The target is the YchJ-like middle NTF2-like domain-containing protein from Alteromonadaceae.

Target sequence: MQCPCRSGQLYSTCCGRFIQQSEIPSCPQSLMRSRYTAFALADGQYLFHSWHESTRPDLGSLDLTDDPQHWIGLQILGHKLSDEQHGEVEFIAYSCVGGALYQLRERSDFLCEQGKWYYVSGDIHPQSGKIKNAANLPCPCLSGKKFKKCCARLD

Starting minibinder sequence: RRLRLARIFHRPLADGVEYILPLDDDDDENGTVVVKVRVLSEEARSQVREIVEAIRERGSFASEDEARAFLERLLRSLGVDDFSIEILTSSSSQ

Here is the predicted structure of the unmutated complex.
Amino acid sequence: MQCPCRSGQLYSTCCGRFIQQSEIPSCPQSLMRSRYTAFALADGQYLFHSWHESTRPDLGSLDLTDDPQHWIGLQILGHKLSDEQHGEVEFIAYSCVGGALYQLRERSDFLCEQGKWYYVSGDIHPQSGKIKNAANLPCPCLSGKKFKKCCARLD
Amino acid sequence: RRLRLARIFHRPLADGVEYILPLDDDDDENGTVVVKVRVLSEEARSQVREIVEAIRERGSFASEDEARAFLERLLRSLGVDDFSIEILTSSSSQ
Repeated sequence: MQCPCRSGQLYSTCCGRFIQQSEIPSCPQSLMRSRYTAFALADGQYLFHSWHESTRPDLGSLDLTDDPQHWIGLQILGHKLSDEQHGEVEFIAYSCVGGALYQLRERSDFLCEQGKWYYVSGDIHPQSGKIKNAANLPCPCLSGKKFKKCCARLD
Repeated sequence: RRLRLARIFHRPLADGVEYILPLDDDDDENGTVVVKVRVLSEEARSQVREIVEAIRERGSFASEDEARAFLERLLRSLGVDDFSIEILTSSSSQ
């Protein structure tokens, strides 16, 4: 299975390493990719344990099976470390519903404690929303097809 | 002028749920409006479906102020006393 985070790697050699706990993410970007993948796979356990305790919802709140968000792609816009314990990642998560393409653009904050990175919180950018005239765009799933010939058909 | 709901995103918070409501402006192809709603209660998770359905049923607003007023009325009708509404706009640069 290709990794849902669209890194171009197989899940098992990409985010699967972190979600299945054989490795831990070494930086905010790899943690953010793994959390996106966990959202796409509805893995509430991974989301809970990768969330910083100061902002973490309870585990029951992370049951995503009843209301899937239909994530189809991820694009990293930038990342940086302000110091050894603080980092941020800006990204676009893509969603497809009813043949329409949507984006959620966020800048997320991360903390490193005792050698382990945690998600803290994120700021939503006002550029989030429906992507107009998406039919002929390359599909965000990175299949190499146009959106109208790819994820737009899957409903 | 209509501000049309494109999609509702929501995510859990430590003390509630955050909803993100991107609104398309019918009159400004390049303008975007995003309404962020934070519902801060113990019942927030159980209210997600009802809140999402009510917002979808409404579907559009004549202004940011109308969207805020609707959301305040909806949340109060559901017994939600602790919430916040933030409106983010992205319009033509100066």

All structures and binding effects described here are predicted by computation, and none has been measured.

## Design 1: Thr32→Asn/Lys36→Ile

Both substitutions lie in the binder's fourth strand, where Thr32 hydrogen-bonds to the backbone of target Pro126 and Lys36 only grazes target Ile124. The pair is predicted to stabilize the complex and is carried forward.

Ile36 now rests against target Ile124, Asn32 lies loosely along target residues 126–128, and binder Arg7 picks up target Val97. Replacing a charge with a hydrophobic side chain beside an isoleucine plausibly helps, though neither substitution is tested alone.

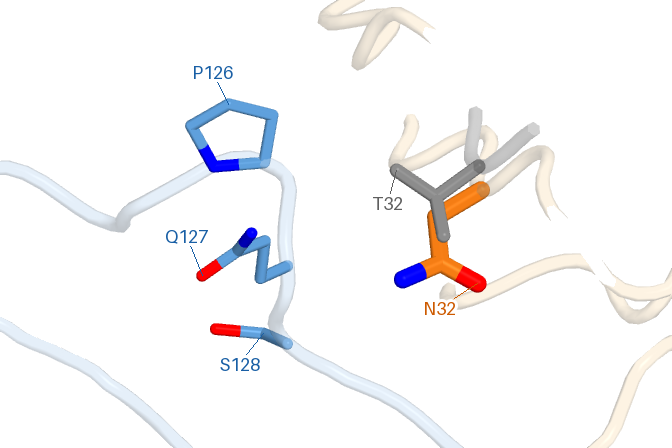
Thr32→Asn beside target Pro126, Gln127 and Ser128, with the old side chain gray, the new one orange and target residues blue. Only one of the repeated predictions is pictured each time, with dashes for its possible hydrogen bonds; a bond that most other predictions lack is treated as absent in the text.

## Design 2: Pro12→Arg/Ala14→Pro

Binder Pro12, in the second strand, sits against target Pro57 and Leu62, while Ala14 in the following loop contacts target Thr55. Predicted affinity falls sharply, so both substitutions are dropped.

The variant cannot be placed reliably on the target. Arginine may be too long and polar for that hydrophobic spot, or the new proline may distort the loop.

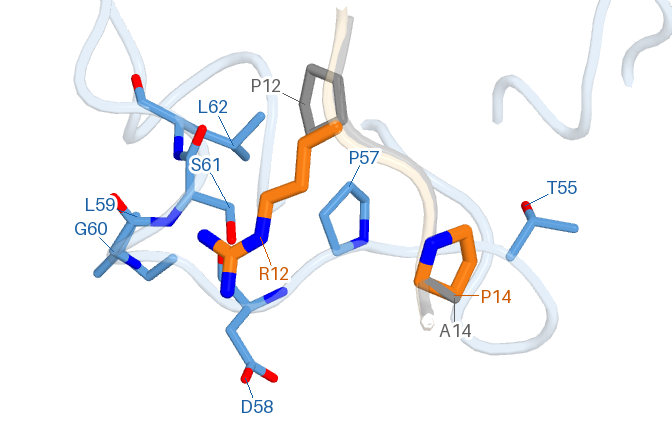
Pro12→Arg/Ala14→Pro overlaid on the earlier pose, near target Thr55, Pro57 and Leu62.

## Design 3: Ser90→Asn

Ser90, in the binder's fifth strand, touches target Pro126. With asparagine there, predicted affinity is essentially unchanged, and serine stays. Asn90 makes the same contact, so exchanging small polar residues seems to add nothing.

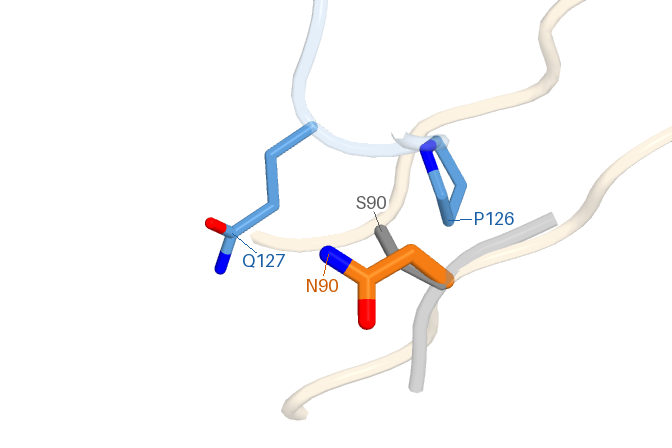
Ser90→Asn beside target Pro126 and Gln127.

## Design 4: Asp24→Glu/Arg45→Trp

Asp24, in the binder's third strand, forms a salt bridge with target Lys132. Arg45, in its first helix, hydrogen-bonds to the backbone of target Gly60 and leans on Ser61. The variant is predicted to bind about as well as the best design so far and is not kept.

Glu24 lies against target Lys130 and Lys132 without the salt bridge, and Trp45 retains only the Ser61 contact. Binder Asn32 gains hydrogen bonds to the backbone of target Pro126 and Ser128. Either the lost interactions matter little or the gains offset them.

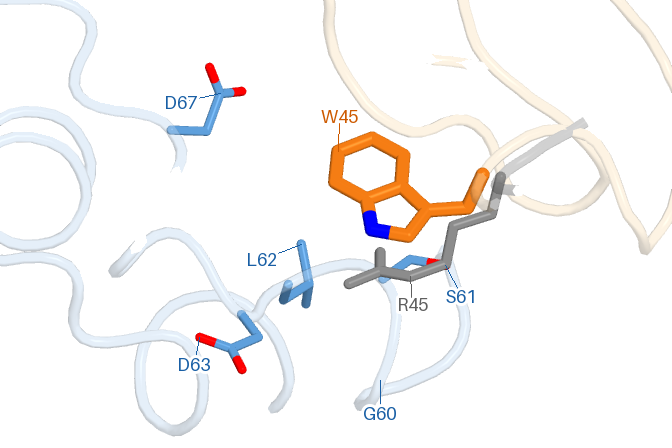
Arg45→Trp near target Gly60, Ser61 and Leu62.

## Design 5: Arg11→Val/Glu29→Lys

Arg11, in the binder's second strand, forms a salt bridge with target Glu106, hydrogen-bonds to the backbone of Gly122 and lies against Ile124. Binder Glu29, in a loop, brushes target Lys132. These substitutions are predicted to destabilize the complex severely and are discarded.

No dependable binding mode emerges. Valine cannot supply arginine's polar interactions, which is the likelier cause, although Lys29 might also repel target Lys132.

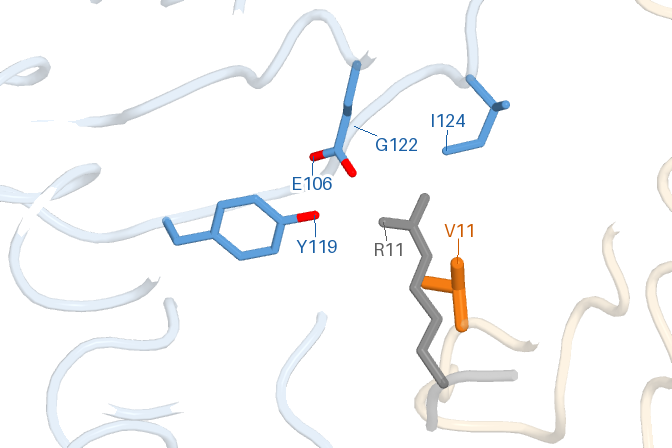
Arg11→Val overlaid on the earlier pose, near target Glu106, Tyr119, Gly122 and Ile124.

## Design 6: Glu29→Gln/Thr89→Leu

Binder Glu29 and fifth-strand Thr89 make only glancing contact with target Lys132 and Pro126, respectively. Predicted affinity holds steady, and neither substitution is adopted.

Both new side chains remain peripheral, while binder Asn32 finds a hydrogen bond to the backbone of target Gln127. The negative charge at position 29 appears dispensable.

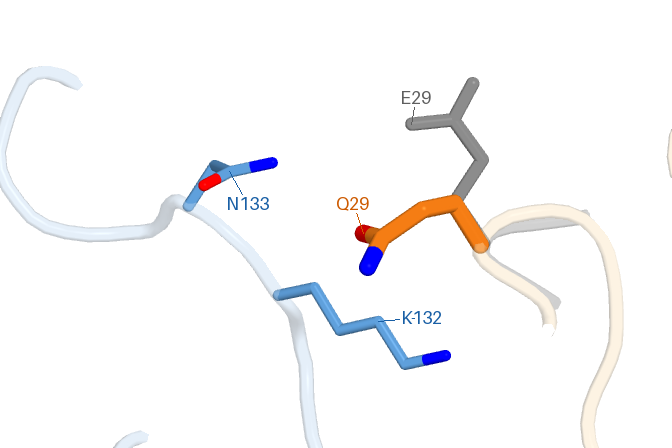
Glu29→Gln beside target Lys132 and Asn133.

## Design 7: Ile20→Leu/Glu29→Pro

Ile20, in the binder's third strand, nestles against target Leu104 and Ile124, and binder Glu29 skims target Lys132. This design is predicted to bind worse and is set aside.

Pro29 makes a backbone hydrogen bond to target Lys132, but Leu20 loses target Leu104. Binder Phe9 also leaves Leu104 for Ser95, and binder Arg11 gives up target Gly122 and Ile124 for a hydrogen bond to Tyr119. Leucine's different branching may unsettle this hydrophobic cluster, though the proline could contribute.

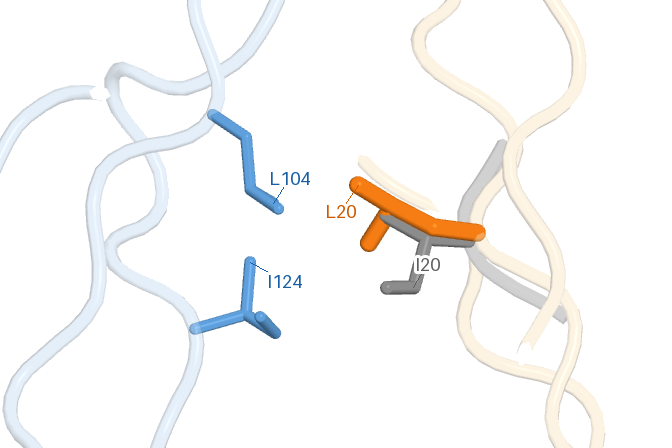
Ile20→Leu beside target Leu104 and Ile124.

## Design 8: Leu88→Ala

Leu88, in the binder's fifth strand, rests on target Pro126. Predicted affinity falls with alanine, so leucine remains.

Ala88 still reaches the proline, but binder Ile36 loses target Ile124. Leucine's bulk may support the surrounding packing.

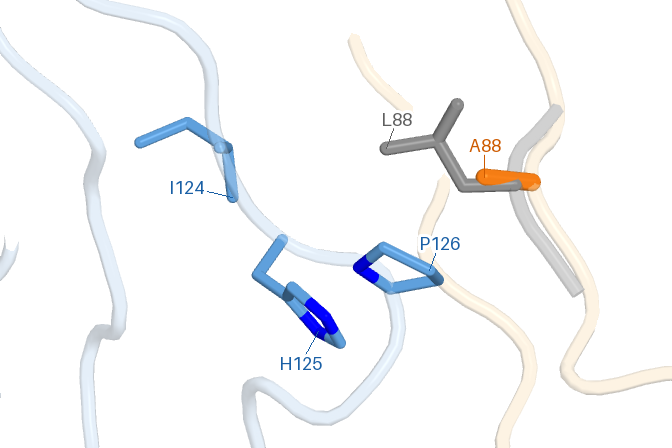
Leu88→Ala near target Ile124, His125 and Pro126.

## Design 9: Arg7→Leu

From a binder loop, Arg7 hydrogen-bonds to target Ser95 and the backbone of Gln69, and lies along Gln69, Val97 and Tyr102. Leucine is predicted to destabilize the complex greatly and is rejected.

The binder's placement becomes uncertain. Leucine offers hydrophobic surface but no side-chain hydrogen bonds, suggesting that this site needs arginine's reach and polar tip.

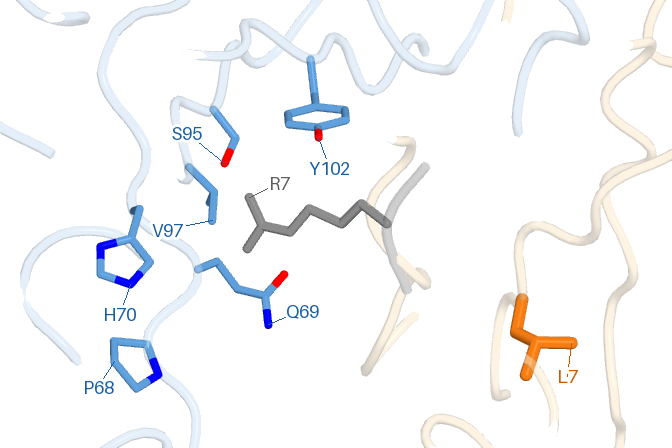
Arg7→Leu overlaid on the earlier pose, near target Gln69, Ser95, Val97 and Tyr102.

## Design 10: Arg11→Tyr

Binder Arg11, which engages target Glu106, Gly122 and Ile124, now changes alone. The variant is predicted to bind far worse, and arginine is retained.

As with valine, there is no trustworthy model of the complex. Tyrosine is large and can hydrogen-bond, but it also lacks a positive charge, which points to the Glu106 salt bridge as important.

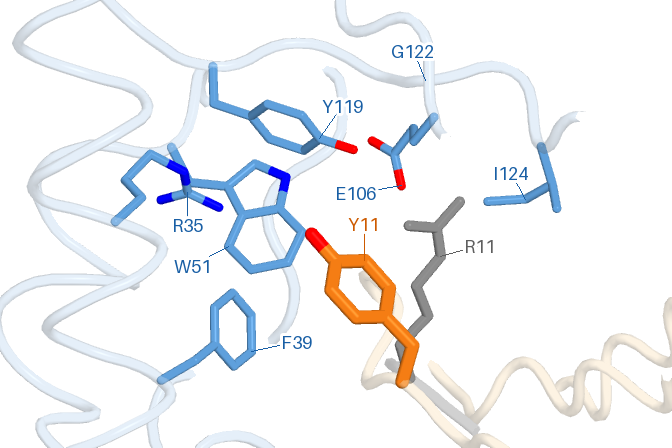
Arg11→Tyr near target Trp51, Glu106, Tyr119, Gly122 and Ile124.

## Design 11: Ser90→Trp

Binder Ser90 contacts only Pro126 on the target. With tryptophan, predicted affinity rises, making this the best design so far.

Trp90 spreads across target His125, Pro126 and Gln127, and binder Asn32 hydrogen-bonds to the backbone of target Pro126 and Ser128. Those bonds also appear in design 4 without a net benefit, so the likelier explanation is the broad ring covering loop surface that serine and asparagine cannot.

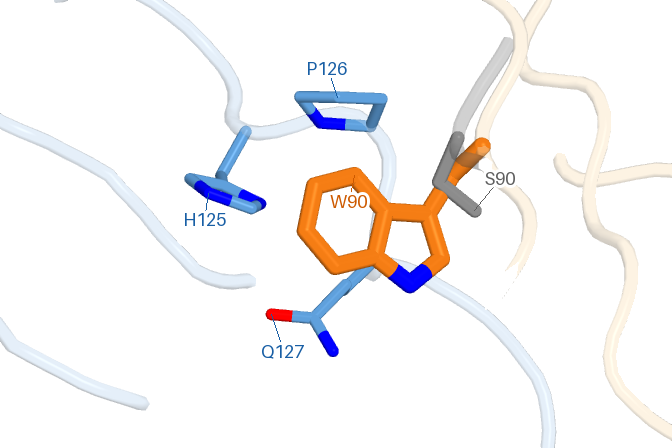
Ser90→Trp beside target His125, Pro126 and Gln127.

## Design 12: Ala14→Lys/Ala54→Arg

Binder Ala14 touches target Thr55, whereas Ala54, in the binder's first helix, has no lasting contact with the target. Together the substitutions are predicted to stabilize the complex, and both join the best design so far.

Lys14 hydrogen-bonds to the backbone of target Ser54 and runs along Thr55 and Arg56. Binder Arg54 stays clear of the interface. The lysine's added reach is the more obvious explanation, but an indirect effect of the arginine cannot be excluded.

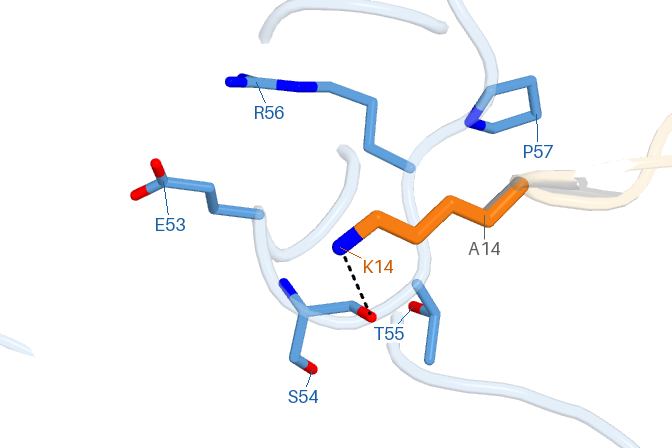
Ala14→Lys beside target Glu53, Ser54, Thr55 and Arg56.

## Design 13: Leu88→Val

Binder Leu88 still lies against target Pro126. Shortening it to valine is predicted to destabilize the complex, so leucine stays.

Val88 keeps the proline contact, and the contacts alone do not explain the decline. Taken with alanine, the result suggests that leucine's full length matters.

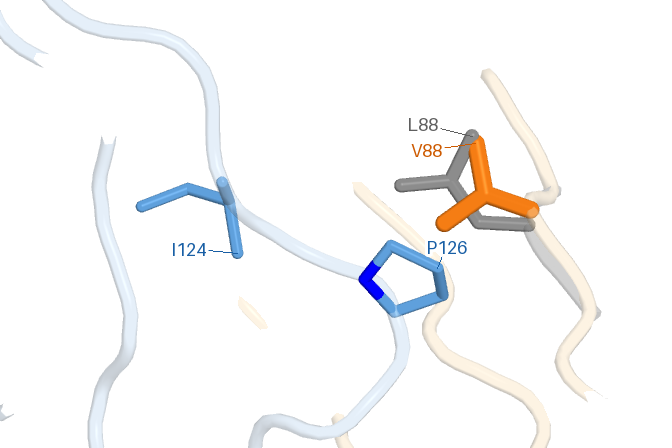
Leu88→Val near target Ile124 and Pro126.

## Design 14: Glu29→Asn

In the best design so far, binder Glu29 hydrogen-bonds through its backbone to target Lys132. Asparagine leaves predicted affinity about where it was and is not carried forward. The bond persists, as expected for an interaction that does not use the side chain.

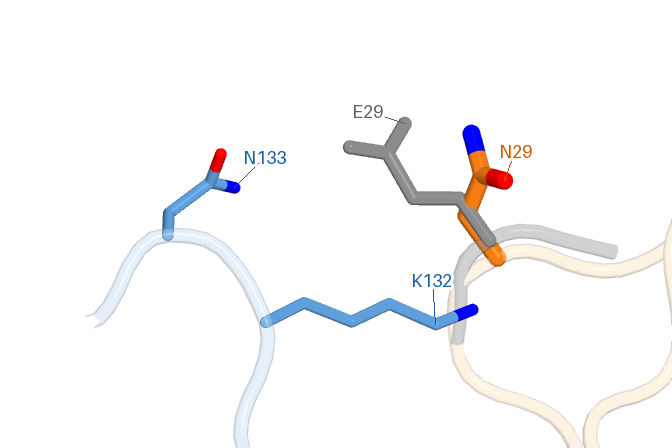
Glu29→Asn beside target Lys132 and Asn133.

## Design 15: Leu13→Met/Val34→Pro

Leu13, in the binder's second strand, just reaches target Pro57. Val34, in its fourth, sits against target Pro126 and Ser128. Predicted affinity falls steeply, and the pair is dropped.

Met13 grazes target Thr55 and Pro57, Pro34 keeps valine's contacts, and binder Asn32 gains a hydrogen bond to the backbone of target Lys130. However, binder Arg7 loses its bond to target Gln69, Pro22 leaves target Ser128, and Glu29 loses its bond to target Lys132. Proline lacks a backbone NH and may disrupt the sheet, though methionine could share the blame.

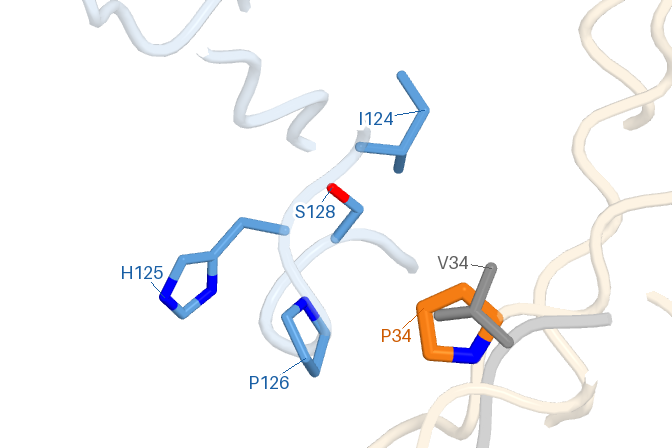
Val34→Pro near target Ile124, Pro126 and Ser128.

## Design 16: Lys14→Glu/Asp24→Arg

Binder Lys14 lies along target residues 54–56, and binder Asp24 pairs with target Lys132. With both charges reversed, the design is predicted to bind much worse and is discarded.

No convincing complex is modelled. Glu14 cannot donate lysine's hydrogen bond and may repel target Glu53, while Arg24 would face a like charge in target Lys132. Either could be responsible.

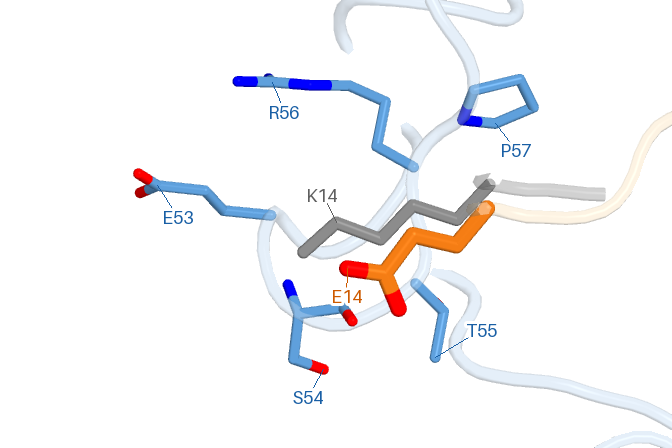
Lys14→Glu near target Glu53, Ser54, Thr55 and Arg56.

## Design 17: Leu13→Asn

Binder Leu13 has only its light contact with target Pro57. Asparagine is predicted to destabilize the complex markedly, so leucine is kept.

Asn13 brushes target Thr55 and Pro57, while binder Pro12 gains target Ser61 and Asn32 bonds to the backbone of target Gln127. But binder His10 loses target Asp67, and Arg7 again loses its bond to target Gln69. That bond disappears in both variants at position 13, hinting that leucine holds this strand in place from within the binder.

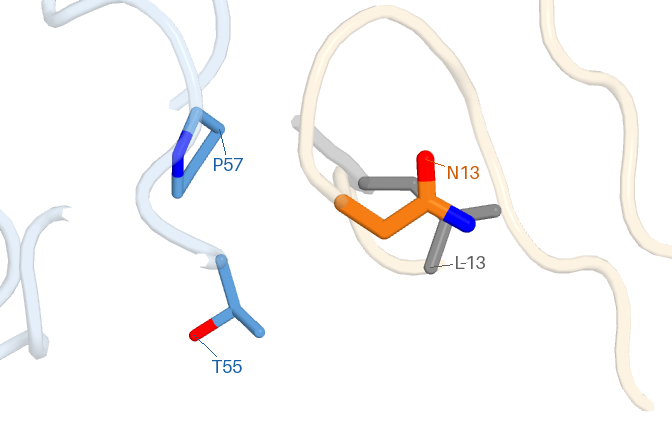
Leu13→Asn near target Thr55 and Pro57.

## Design 18: Phe9→Tyr

Phe9, in the binder's second strand, fits against target Trp71 and Leu104. Tyrosine is predicted to bind about equally well, and phenylalanine stays. The ring keeps both contacts, and the hydroxyl appears to be tolerated without adding anything.

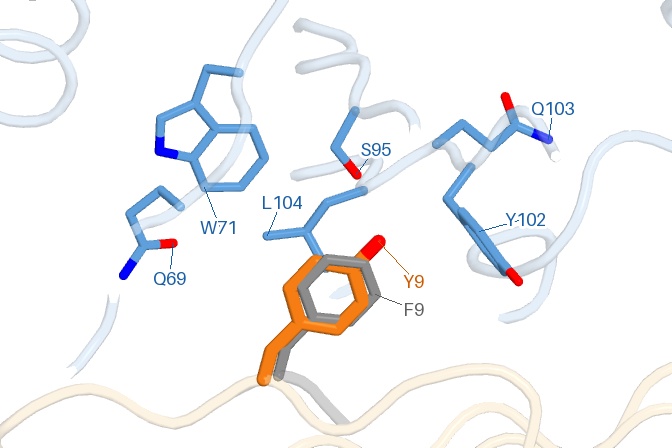
Phe9→Tyr near target Trp71, Ser95 and Leu104.

## What the predictions favor

The best design overall is design 12, carrying Ala14→Lys/Thr32→Asn/Lys36→Ile/Ala54→Arg/Ser90→Trp. It is predicted to bind far better than the starting design, with a confidently modelled interface.

Final sequence: RRLRLARIFHRPLKDGVEYILPLDDDDDENGNVVVIVRVLSEEARSQVREIVERIRERGSFASEDEARAFLERLLRSLGVDDFSIEILTWSSSQ

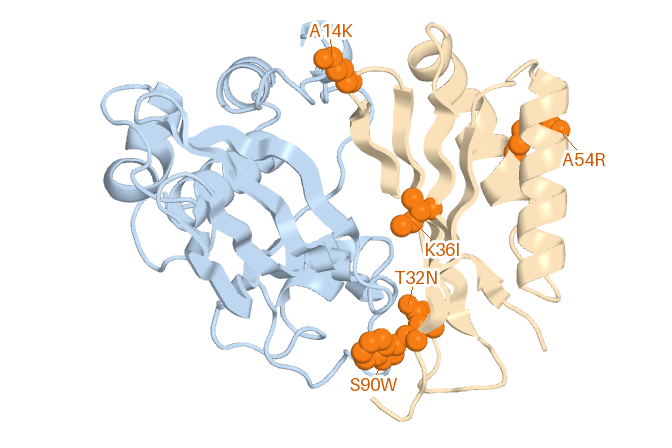
The final complex, with the target pale blue, the binder pale orange and side chains that differ from the start as orange spheres.

The predictions favor arginines at binder positions 7 and 11, the first reaching target Gln69 and Ser95, the second pairing with target Glu106. Around them they favor hydrophobic packing: phenylalanine or tyrosine at 9 against target Trp71 and Leu104, and isoleucines at 20 and 36 against target Ile124. The target's loop around Pro126 suits a broad aromatic at binder position 90 and leucine at 88.

Lys14 and Asn32, which hydrogen-bond to the target's backbone, are worth retaining, as is Pro12 against target Pro57 and Leu62, though none is tested alone. Binder Leu13 matters despite its slight contact, while positions 29, 45 and 89 appear more forgiving.

The predictions argue against replacing Arg7 or Arg11 with uncharged residues, shrinking Leu88 or making position 13 polar. On evidence from paired substitutions only, they also discourage prolines at binder positions 14 and 34 and charge reversals at 14 and 24.